# Mutations in an antibody Fv modelled against a Tevenvirinae BON domain-containing protein

Target, a BON domain-containing protein from Tevenvirinae: MSIANELIKVLNEAKVNQLEVNLQEVSDGIKVTISGDYAGATERVCDSLEEVVSCIKRDIYAYGII

Starting Fv: VH: QVQLQESGGDLVKPGGSLRLSCAASGFTFSDAIMNWVRQAPGKGLEWLSSITPYHDRTNYADSVKGRFTISRDNAKNSLYLQMNSLRAEDTAVYYCARDLPERFSAGDFDYWGQGTLVTVSS VL: QSALTQPPSASGSPGQSVTISCTGTSSDVGRLHFASWYQQHPGKAPKLMIYEKTKRPSGVPDRFSGSKSGNTASLTVSGLQAEDEADYFCSSYTFGLKLVFGGGTKLTVL

Co-folded model of the target and the binder:
């Protein structure tokens, strides 16, 4: 499965788990902002789409409702 | 003044069972991801298990999956590790550890207990 | 058999800099997502020195710095002091959300 398909899959899973994910291209990578109702927002700059996918998977594990 | 204190380490025979406890203070235990990590004598660190503060989700290293069970009691500020079917290679110092309180830091342990020794020997 | 490879030892003289490497050796951890570093003195629990590749927890001296390039994370200890003599472990986690530690590096201060 391509990394683009993995990203779409984890973004859909985050939505089902009531996590809002924002991705923004910045000068030194991809800024990922993840927030949910039970916890505050987090923010980090990832070097690659693989790191973006990893960030989202970690937050679904830690803070997802499903 | 975060404190973690493990207890319950003992000498047990192979095939036996043991339950470890970790008493926590100085932070909001019910908001923390908690972990067990072990270190065999003279060896490196091995992560064993984590449990989340929300929905008590658990994860295990392959070496212990099916034999060990992590649990928590938020009313008692306590973390537990039930160890069954113990083997000689389970001989180690067992640490409980707290993830950093930042969400993205899951897997980064800012406070550790002193450790409790488990010896599995005939 | 560790998915994270560290040299077994490193050494330096007081005041010098030493760099310890940590290389991902499998596809599951080969990108070193959010690498971290721990210091462990004999008989003590590990202490977190670096997390998320480059960040220092409060109370860790700024002579400890972390970096990452490709599949390799690095810990640099500058202004080496006798108390820096310890074991150092890197960590990262897999796509299966399991944490992995490197085999450790014994740093000797000559």
């Amino acid at each position: 499965m391509s990394i683009a398909n993995e990203l779409i899959k984890v973004l859909n899973e985050a939505k089902v788990n009531q996590l809002e994910v924002n991705l923004q291209e910045v000068s030194d990578g991809i800024k990922v902002t993840i927030s949910g109702d039970y916890a505050g927002a987090t923010e980090r700059v990832c070097d690659s789409l693989e790191e973006v996918v990893s960030c989202i998977k970690r937050d679904i594990y830690a803070y997802g409702i499903i | 003044q975060v404190q973690l204190q493990e207890s319950g380490g003992d000498l047990v025979k192979p095939g036996g069972s043991l339950r470890l406890s970790c008493a926590a203070s100085g932070f909001t235990f019910s908001d923390a991801i908690m972990n067990w990590v072990r270190q065999a004598p003279g060896k490196g660190l091995e992560w064993l298990s984590s449990i989340t503060p929300y929905h008590d989700r658990t994860n295990y290293a392959d070496s212990v999956k099916g034999r060990f069970t992590i649990s928590r009691d938020n009313a008692k500020n306590s973390l537990y590790l039930q160890m069954n079917s113990l083997r000689a290679e389970d001989t180690a110092v067992y640490y409980c550890a707290r993830d950093l309180p930042e969400r993205f830091s899951a897997g980064d342990f800012d406070y550790w207990g002193q450790g409790t020794l488990v010896t599995v020997s005939s | 058999q560790s998915a994270l490879t560290q040299p077994p030892s490193a050494s330096g003289s007081p005041g010098q800099s030493v760099t310890i490497s940590c290389t991902g050796t499998s596809s599951d951890v080969g990108r070193l997502h959010f690498a971290s570093w721990y210091q462990q003195h004999p008989g003590k629990a590990p202490k977190l020195m670096i997390y998320e590749k480059t960040k220092r927890p409060s109370g860790v001296p700024d002579r400890f710095s972390g970096s990452k390039s490709g599949n390799t994370a690095s810990l640099t200890v500058s202004g080496l002091q006798a108390e820096d003599e310890a074991d150092y472990f890197c960590s990262s986690y897999t796509f299966g959300l399991k944490l992995v530690f490197g085999g450790g590096t014994k740093l000797t201060v000559l």

Numbering is sequential along each chain. Binder residues are labelled VH or VL, and all others belong to the target.

The starting site ran along the target helix carrying Glu50, Glu51, Ser54, Arg58 and Tyr61, and extended to nearby strand and loop residues. VH CDR-H2 surrounded Tyr61, CDR-H3 reached from Arg58 towards Thr42, and VL faced the acidic Asp47 and Glu51. All structures and effects below were computationally predicted and may not reflect real binding. Each mutant was compared with the baseline, the best design up to that point.

## VH S50M, T58L and F104L

Bearing these substitutions, the binder was predicted to bind with roughly unchanged strength. VH Met50 packed against Tyr61 in place of the serine's hydrogen bond, while VH Leu58 gained a backbone hydrogen bond to that tyrosine. VH Leu104 left the phenylalanine's site around Ile34, Thr42 and Cys55 for Tyr38 and Tyr63. Gains may have offset losses, and the starting design remained the baseline.

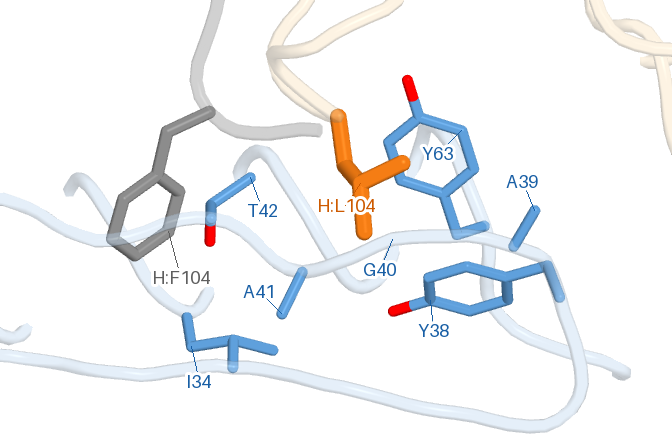
VH F104L near target Ile34, Tyr38, Thr42 and Tyr63 (blue), with the old side chain (gray) overlaid on the pose of the new (orange). Dashes in these pictures mark polar contacts in a single prediction; only those that persist from model to model count as bonds in the text.

## VH Y54R, H55N and G107F

With these mutations, the modelled binder held the target more firmly. VH Arg54 still lay against Tyr38, and VH Asn55 hydrogen-bonded to the backbone of Gly64 rather than Ile65. VH Phe107 packed against Tyr61, whereas glycine had only grazed Arg58. Added aromatic packing plausibly helped, although no mutation was isolated. All three were carried forward.

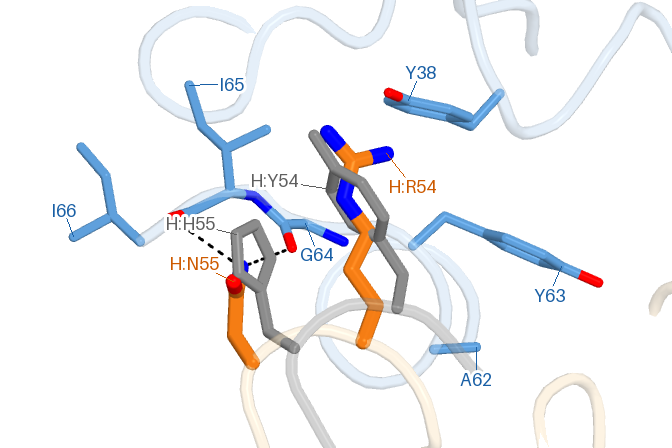
VH Y54R and H55N near target Tyr38, Gly64 and Ile65.

## VH I33V

The complex bearing VH I33V was predicted to be about as tight as the baseline's. Valine, also β-branched but one carbon smaller, preserved the contact with Ala62, suggesting that the extra carbon was dispensable. The mutation was not retained.

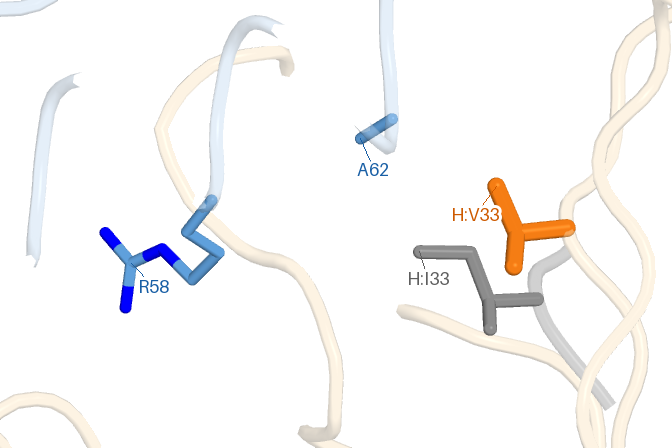
VH I33V near target Arg58 and Ala62.

## VH R103Y with VL K53H and F95I

For predicted binding, this combination was harmful. VH Tyr103 rested on Gly40, without the arginine's salt bridge to Asp59 or its hydrogen bonds to the target backbone. VL His53 lost the salt bridges to Asp47 and Glu51, and VL Ile95 lost packing against Val53. Removing positive charges opposite acidic residues was a likely cost. The baseline was kept.

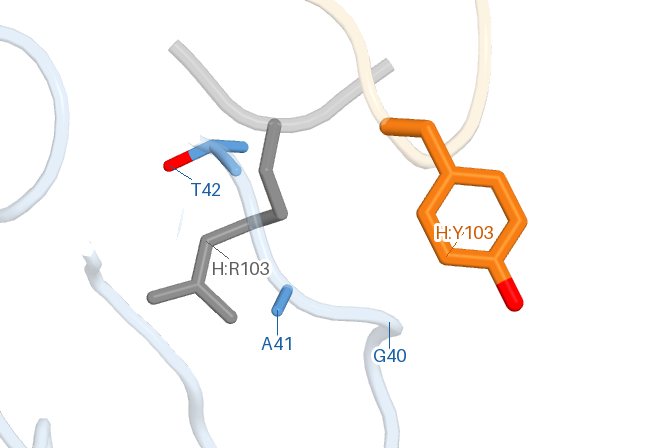
VH R103Y near target Gly40, Ala41 and Thr42, with the old binder overlaid on the new pose.

## VH F104G and S105G with VL L97M

The model indicated essentially unaltered binding for this mutant. VH Gly104 gave up the ring's broad packing but made a backbone hydrogen bond to Arg58, as VH Ser105 had done before. VL Met97 added packing against Arg58, and VH Asp108 gained a salt bridge to it, perhaps compensating for the missing ring. These mutations were not retained.

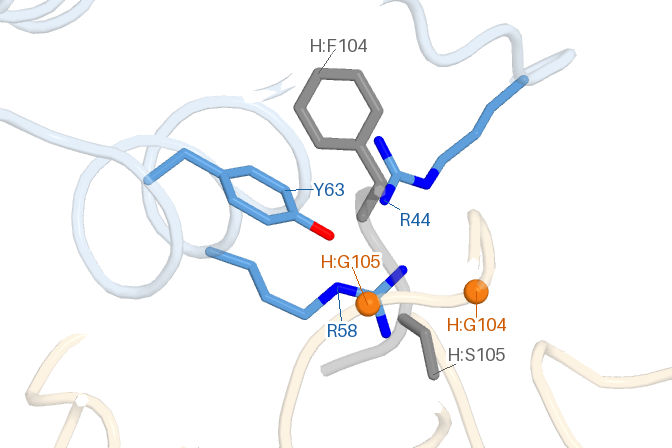
VH F104G and S105G near target Arg44, Arg58 and Tyr63, with the old binder overlaid on the new pose.

## VL Y93T

Bearing VL Y93T, the binder was predicted to bind more strongly. The tyrosine had packed against Ser54, whereas the smaller threonine made no persistent target contact, so the contacts did not explain the gain. The mutation joined the baseline.

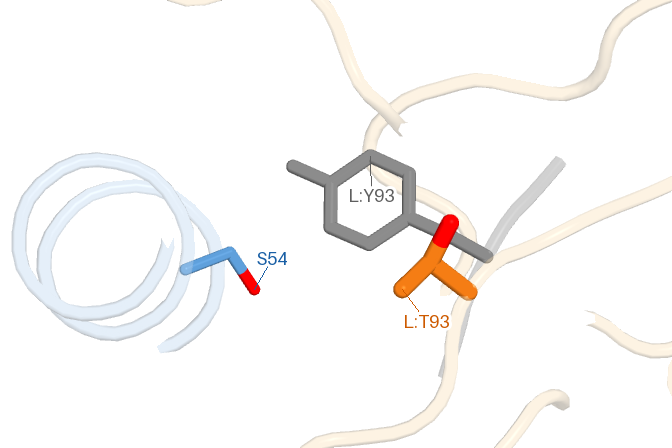
VL Y93T near target Ser54.

## VH S50R and R103Y with VL L97V

With these mutations, the binder was expected to hold the target far less firmly, and it could not be placed reliably. In the baseline, VH Ser50 hydrogen-bonded to Tyr61, VH Arg103 paired with Asp59, and VL Leu97 lay against Lys57 and Tyr61. Disturbing these sites together may have been too much. The mutant was set aside.

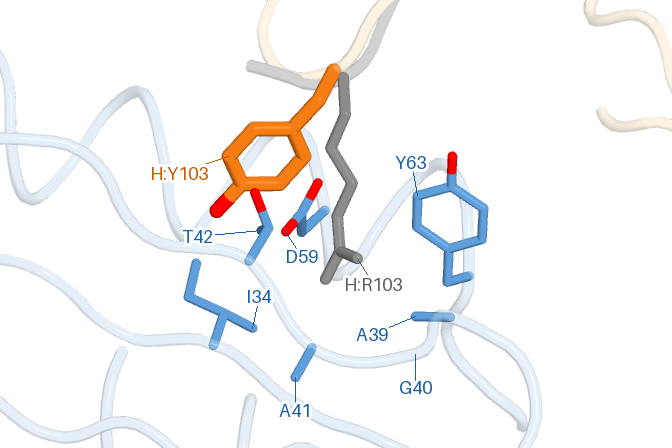
VH R103Y overlaid on the earlier design's pose, near target Ala39, Thr42, Asp59 and Tyr63.

## VH T52L, R57K and F107Q

The computed complex with this mutant was much looser. VH Arg57 had hydrogen-bonded to Asn17 and the backbones of Ile60 and Ile66; lysine, lacking the branched guanidinium group, kept only glancing contacts. VH Gln107 lost the ring's packing against Arg58 and Tyr61. These losses probably outweighed the added contact of VH Leu52 with Ala62. The baseline stood.

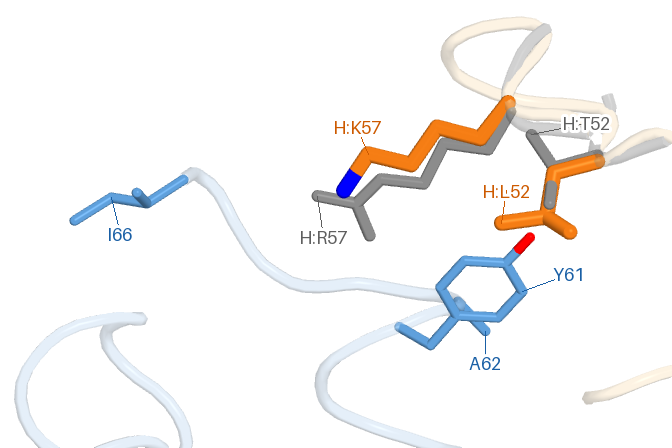
VH R57K and T52L near target Tyr61, Ala62 and Ile66, with the old binder overlaid on the new pose.

## VH T52M and F104Q with VL F95I

For modelled binding, these mutations were detrimental. VH Met52 packed against Ala62 instead of Tyr61, and VH Ser50 lost its hydrogen bonds to Tyr61. VH Gln104 exchanged broad packing for contact with Tyr63, while VL Ile95 met Lys57 but no longer Glu50 or Val53. Any of these changes could have contributed, and none was retained.

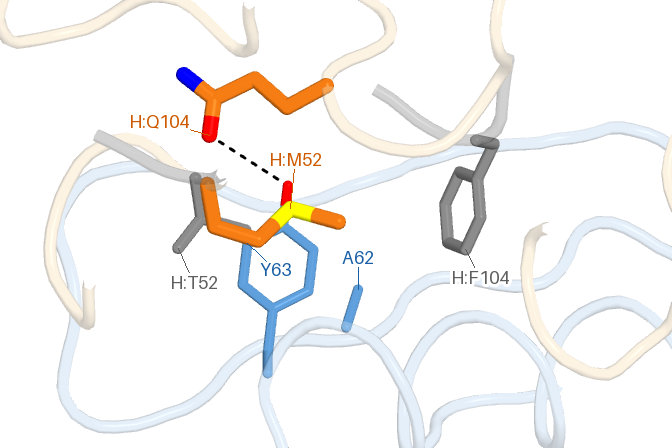
VH F104Q and T52M near target Ala62 and Tyr63, with the old binder overlaid on the new pose.

## VH T52S, N55H and R57P

The model indicated severely impaired binding for this mutant. VH Pro57, which cannot donate hydrogen bonds, lost the arginine's network, and VH Ser52 only brushed Tyr61. New contacts from VH His55 to Tyr61 apparently did not compensate. The result again suggested a role for VH Arg57, without isolating it. The baseline was unchanged.

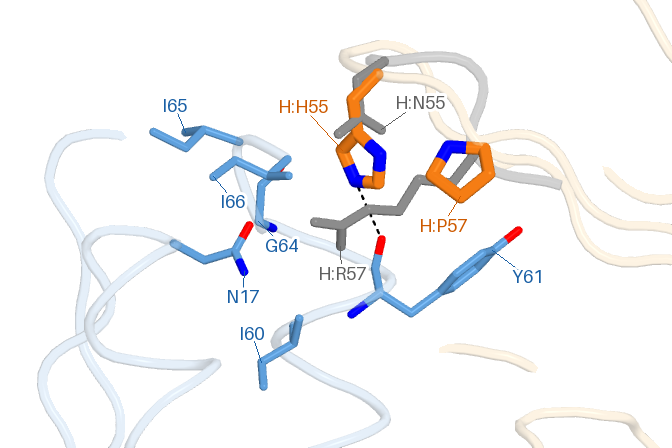
VH R57P and N55H near target Asn17, Ile60, Tyr61, Gly64 and Ile66.

## VH R103S, S105F and F107W

Bearing these substitutions, the binder was predicted to bind far less strongly. VH Ser103 lost the Asp59 salt bridge and surrounding packing. VH Phe105 settled against Glu43, Arg44 and Cys55, possibly competing with VH Phe104, which lost contacts there. VH Trp107 preserved packing against Arg58 and Tyr61. The mutant was discarded.

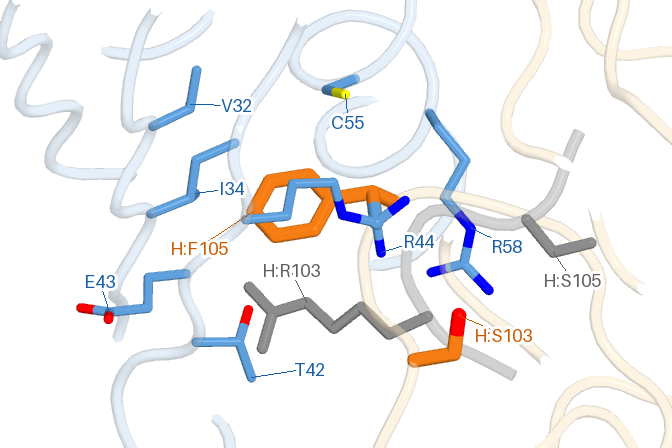
VH R103S and S105F near target Thr42, Glu43, Arg44, Cys55 and Arg58.

## VH A106W

With VH A106W, the modelled binder held the target much less firmly. Alanine had only grazed Arg58, whereas tryptophan packed against both Ser54 and Arg58. The added contact did not explain the loss, though the large indole may have fitted poorly in this loop context. Alanine was kept.

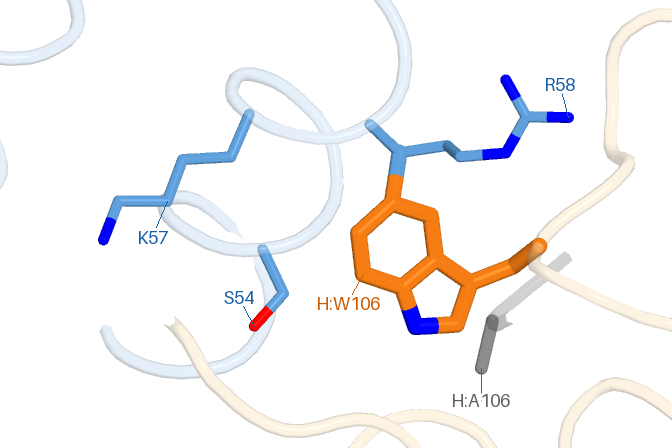
VH A106W near target Ser54, Lys57 and Arg58.

## VH I33Q, S50V and A106S

The complex with this mutant was predicted to be far looser, and no dependable binding geometry emerged. VH I33Q put a polar group where isoleucine had met Ala62, VH S50V removed the hydroxyl that bonded to Tyr61, and VH A106S added one near Arg58. Their effects could not be separated, and none was carried forward.

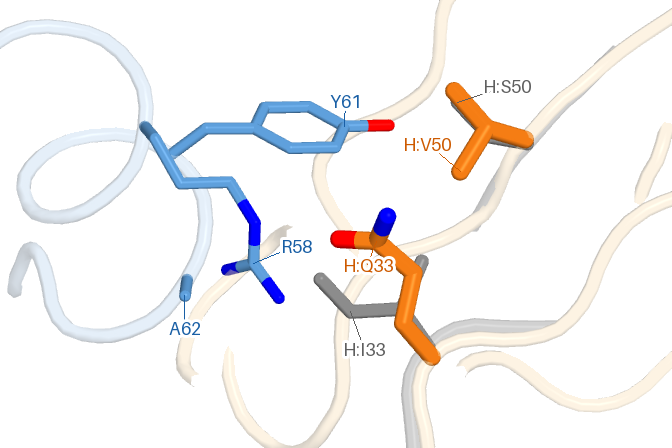
VH I33Q and S50V overlaid on the earlier design's pose, near target Arg58, Tyr61 and Ala62.

## VH E102K with VL G30E and G96D

For predicted binding, this combination was beneficial. VH Lys102 made a backbone hydrogen bond to Tyr63, whereas glutamate had only skimmed Arg58. VH Pro101 gained contacts with Arg58 and Ala62, and VH Asn59 with Tyr61, while VH Arg103 left Ala39 and Thr42. Neither VL position contacted the target steadily, before or after. The gain may therefore have reflected CDR-H3 resettling towards the helix. All three mutations entered the baseline.

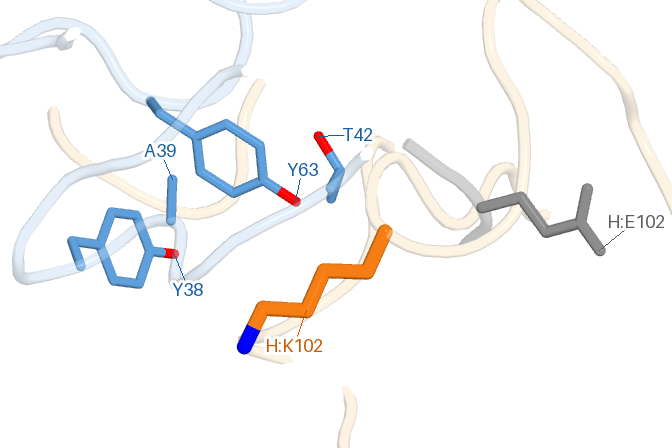
VH E102K near target Tyr38, Ala39, Thr42 and Tyr63, with the old binder overlaid on the new pose.

## VH A106W on the updated baseline

The model indicated greatly impaired binding for VH A106W in this background. Tryptophan packed against Arg44, Cys55 and Arg58, but the backbone hydrogen bonds from VH Ala106 and VH Pro101 to Arg58 disappeared, as did that from VH Ser50 to Tyr61. Accommodating the ring here may have displaced these bonds. The mutation was not adopted.

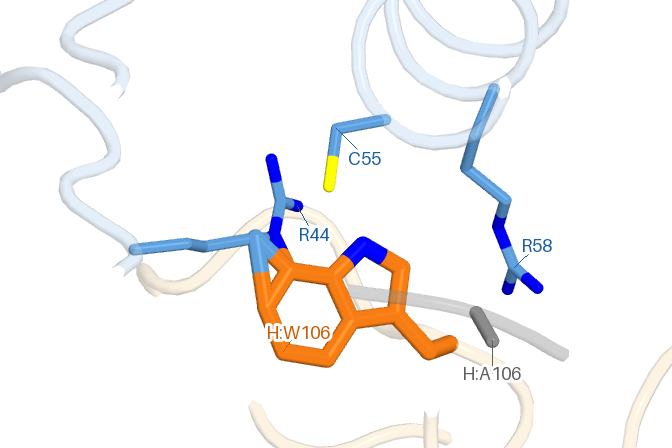
VH A106W near target Arg44, Cys55 and Arg58.

## VH D31G

Bearing VH D31G, the binder was expected to bind far less strongly. Neither residue contacted the target steadily, yet VH Ser50 and VH Asn59 lost backbone hydrogen bonds to Tyr61, and VH Ser105 lost its bond to Arg44. The effect was presumably indirect, perhaps through greater CDR-H1 flexibility. Aspartate was kept.

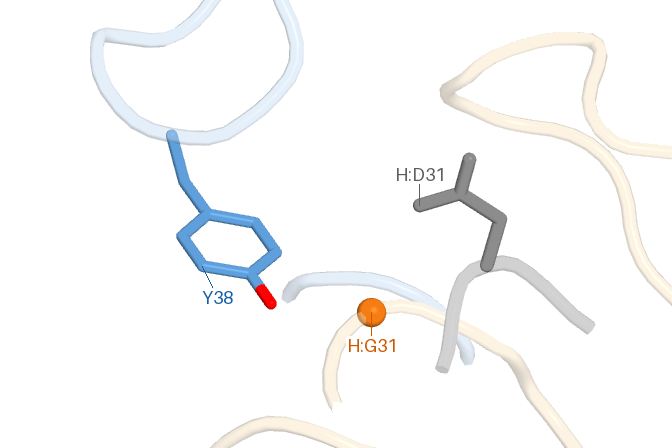
VH D31G near target Tyr38.

## VH T52S, A106W and F109L

With these mutations, the modelled binder held the target about as firmly. VH Trp106 packed against Ser54, Cys55 and Arg58 while keeping the backbone hydrogen bond to Arg58. VH Ser52 still met Tyr61, and VH position 109 remained without steady contact. The accompanying smaller residues may have helped accommodate tryptophan. The baseline was unchanged.

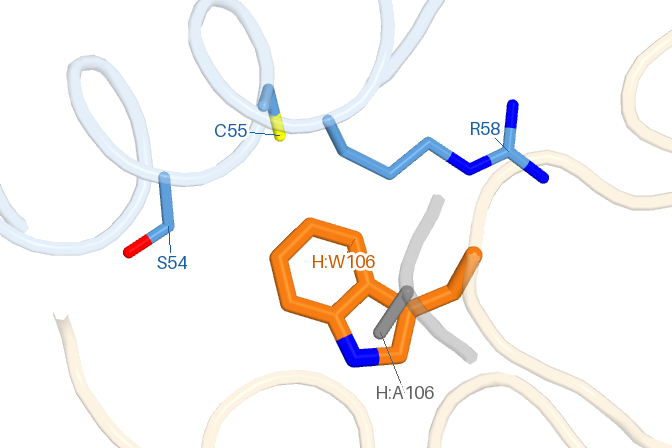
VH A106W near target Ser54, Cys55 and Arg58.

## VH T52S

The predicted complex bearing VH T52S alone was about as tight as the baseline's. Serine preserved packing against Tyr61, while neighbouring contacts were both gained and lost. The threonine methyl group thus appeared dispensable, but the mutation was not retained.

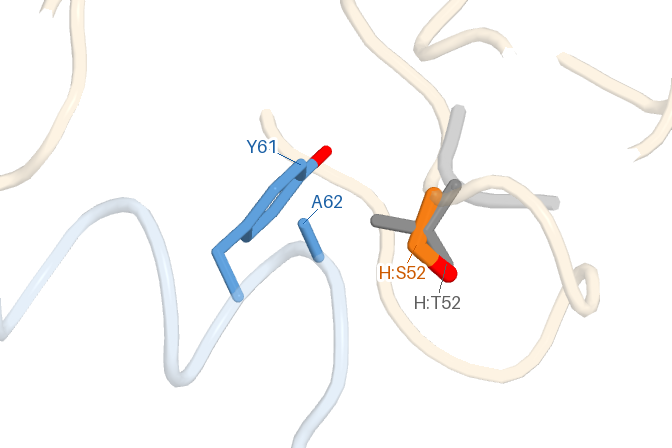
VH T52S near target Tyr61 and Ala62.

## The resulting design and the target's preferences

The best design combined VH Y54R, H55N, E102K and G107F with VL G30E, Y93T and G96D. Its predicted binding was far better than that of the starting Fv, and its interface was modelled with moderate confidence.

Final Fv: VH: QVQLQESGGDLVKPGGSLRLSCAASGFTFSDAIMNWVRQAPGKGLEWLSSITPRNDRTNYADSVKGRFTISRDNAKNSLYLQMNSLRAEDTAVYYCARDLPKRFSAFDFDYWGQGTLVTVSS VL: QSALTQPPSASGSPGQSVTISCTGTSSDVERLHFASWYQQHPGKAPKLMIYEKTKRPSGVPDRFSGSKSGNTASLTVSGLQAEDEADYFCSSTTFDLKLVFGGGTKLTVL

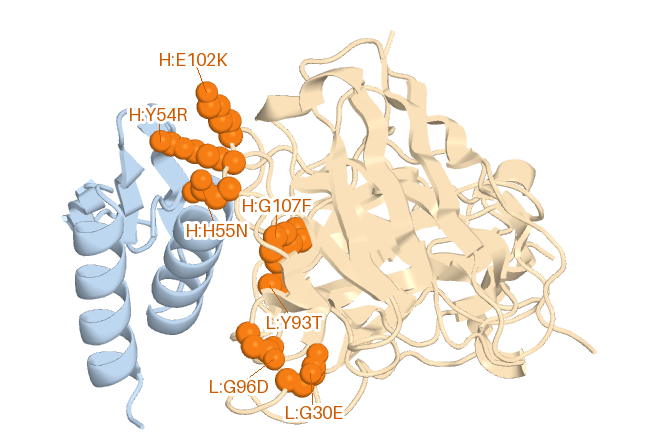
The final complex, with the target in pale blue, the binder in pale orange and the mutated side chains as orange spheres.

The predictions favored a binder enclosing target Arg58 and Tyr61. Around Tyr61, this meant small hydroxyl-bearing residues at VH 50 and 52, an arginine at VH 57 to bond with the target backbone, and an aromatic ring at VH 107. Arg58 was held by CDR-H3 backbone hydrogen bonds and a salt bridge from VH Asp99. Aliphatic side chains suited VH 33 and VL 97, phenylalanine at VL 95 covered Val53, and lysine at VL 53 complemented Asp47 and Glu51. Many of these preferences were inferred from combined mutations, whereas that for threonine over tyrosine at VL 93 was isolated.

The predictions disfavored glycine at VH 31, tryptophan introduced alone at VH 106, and every combination that replaced VH Arg57 or VH Arg103. Added bulk and contact did not reliably improve predicted binding, particularly when hydrogen bonds to Arg58 and Tyr61 were lost in exchange.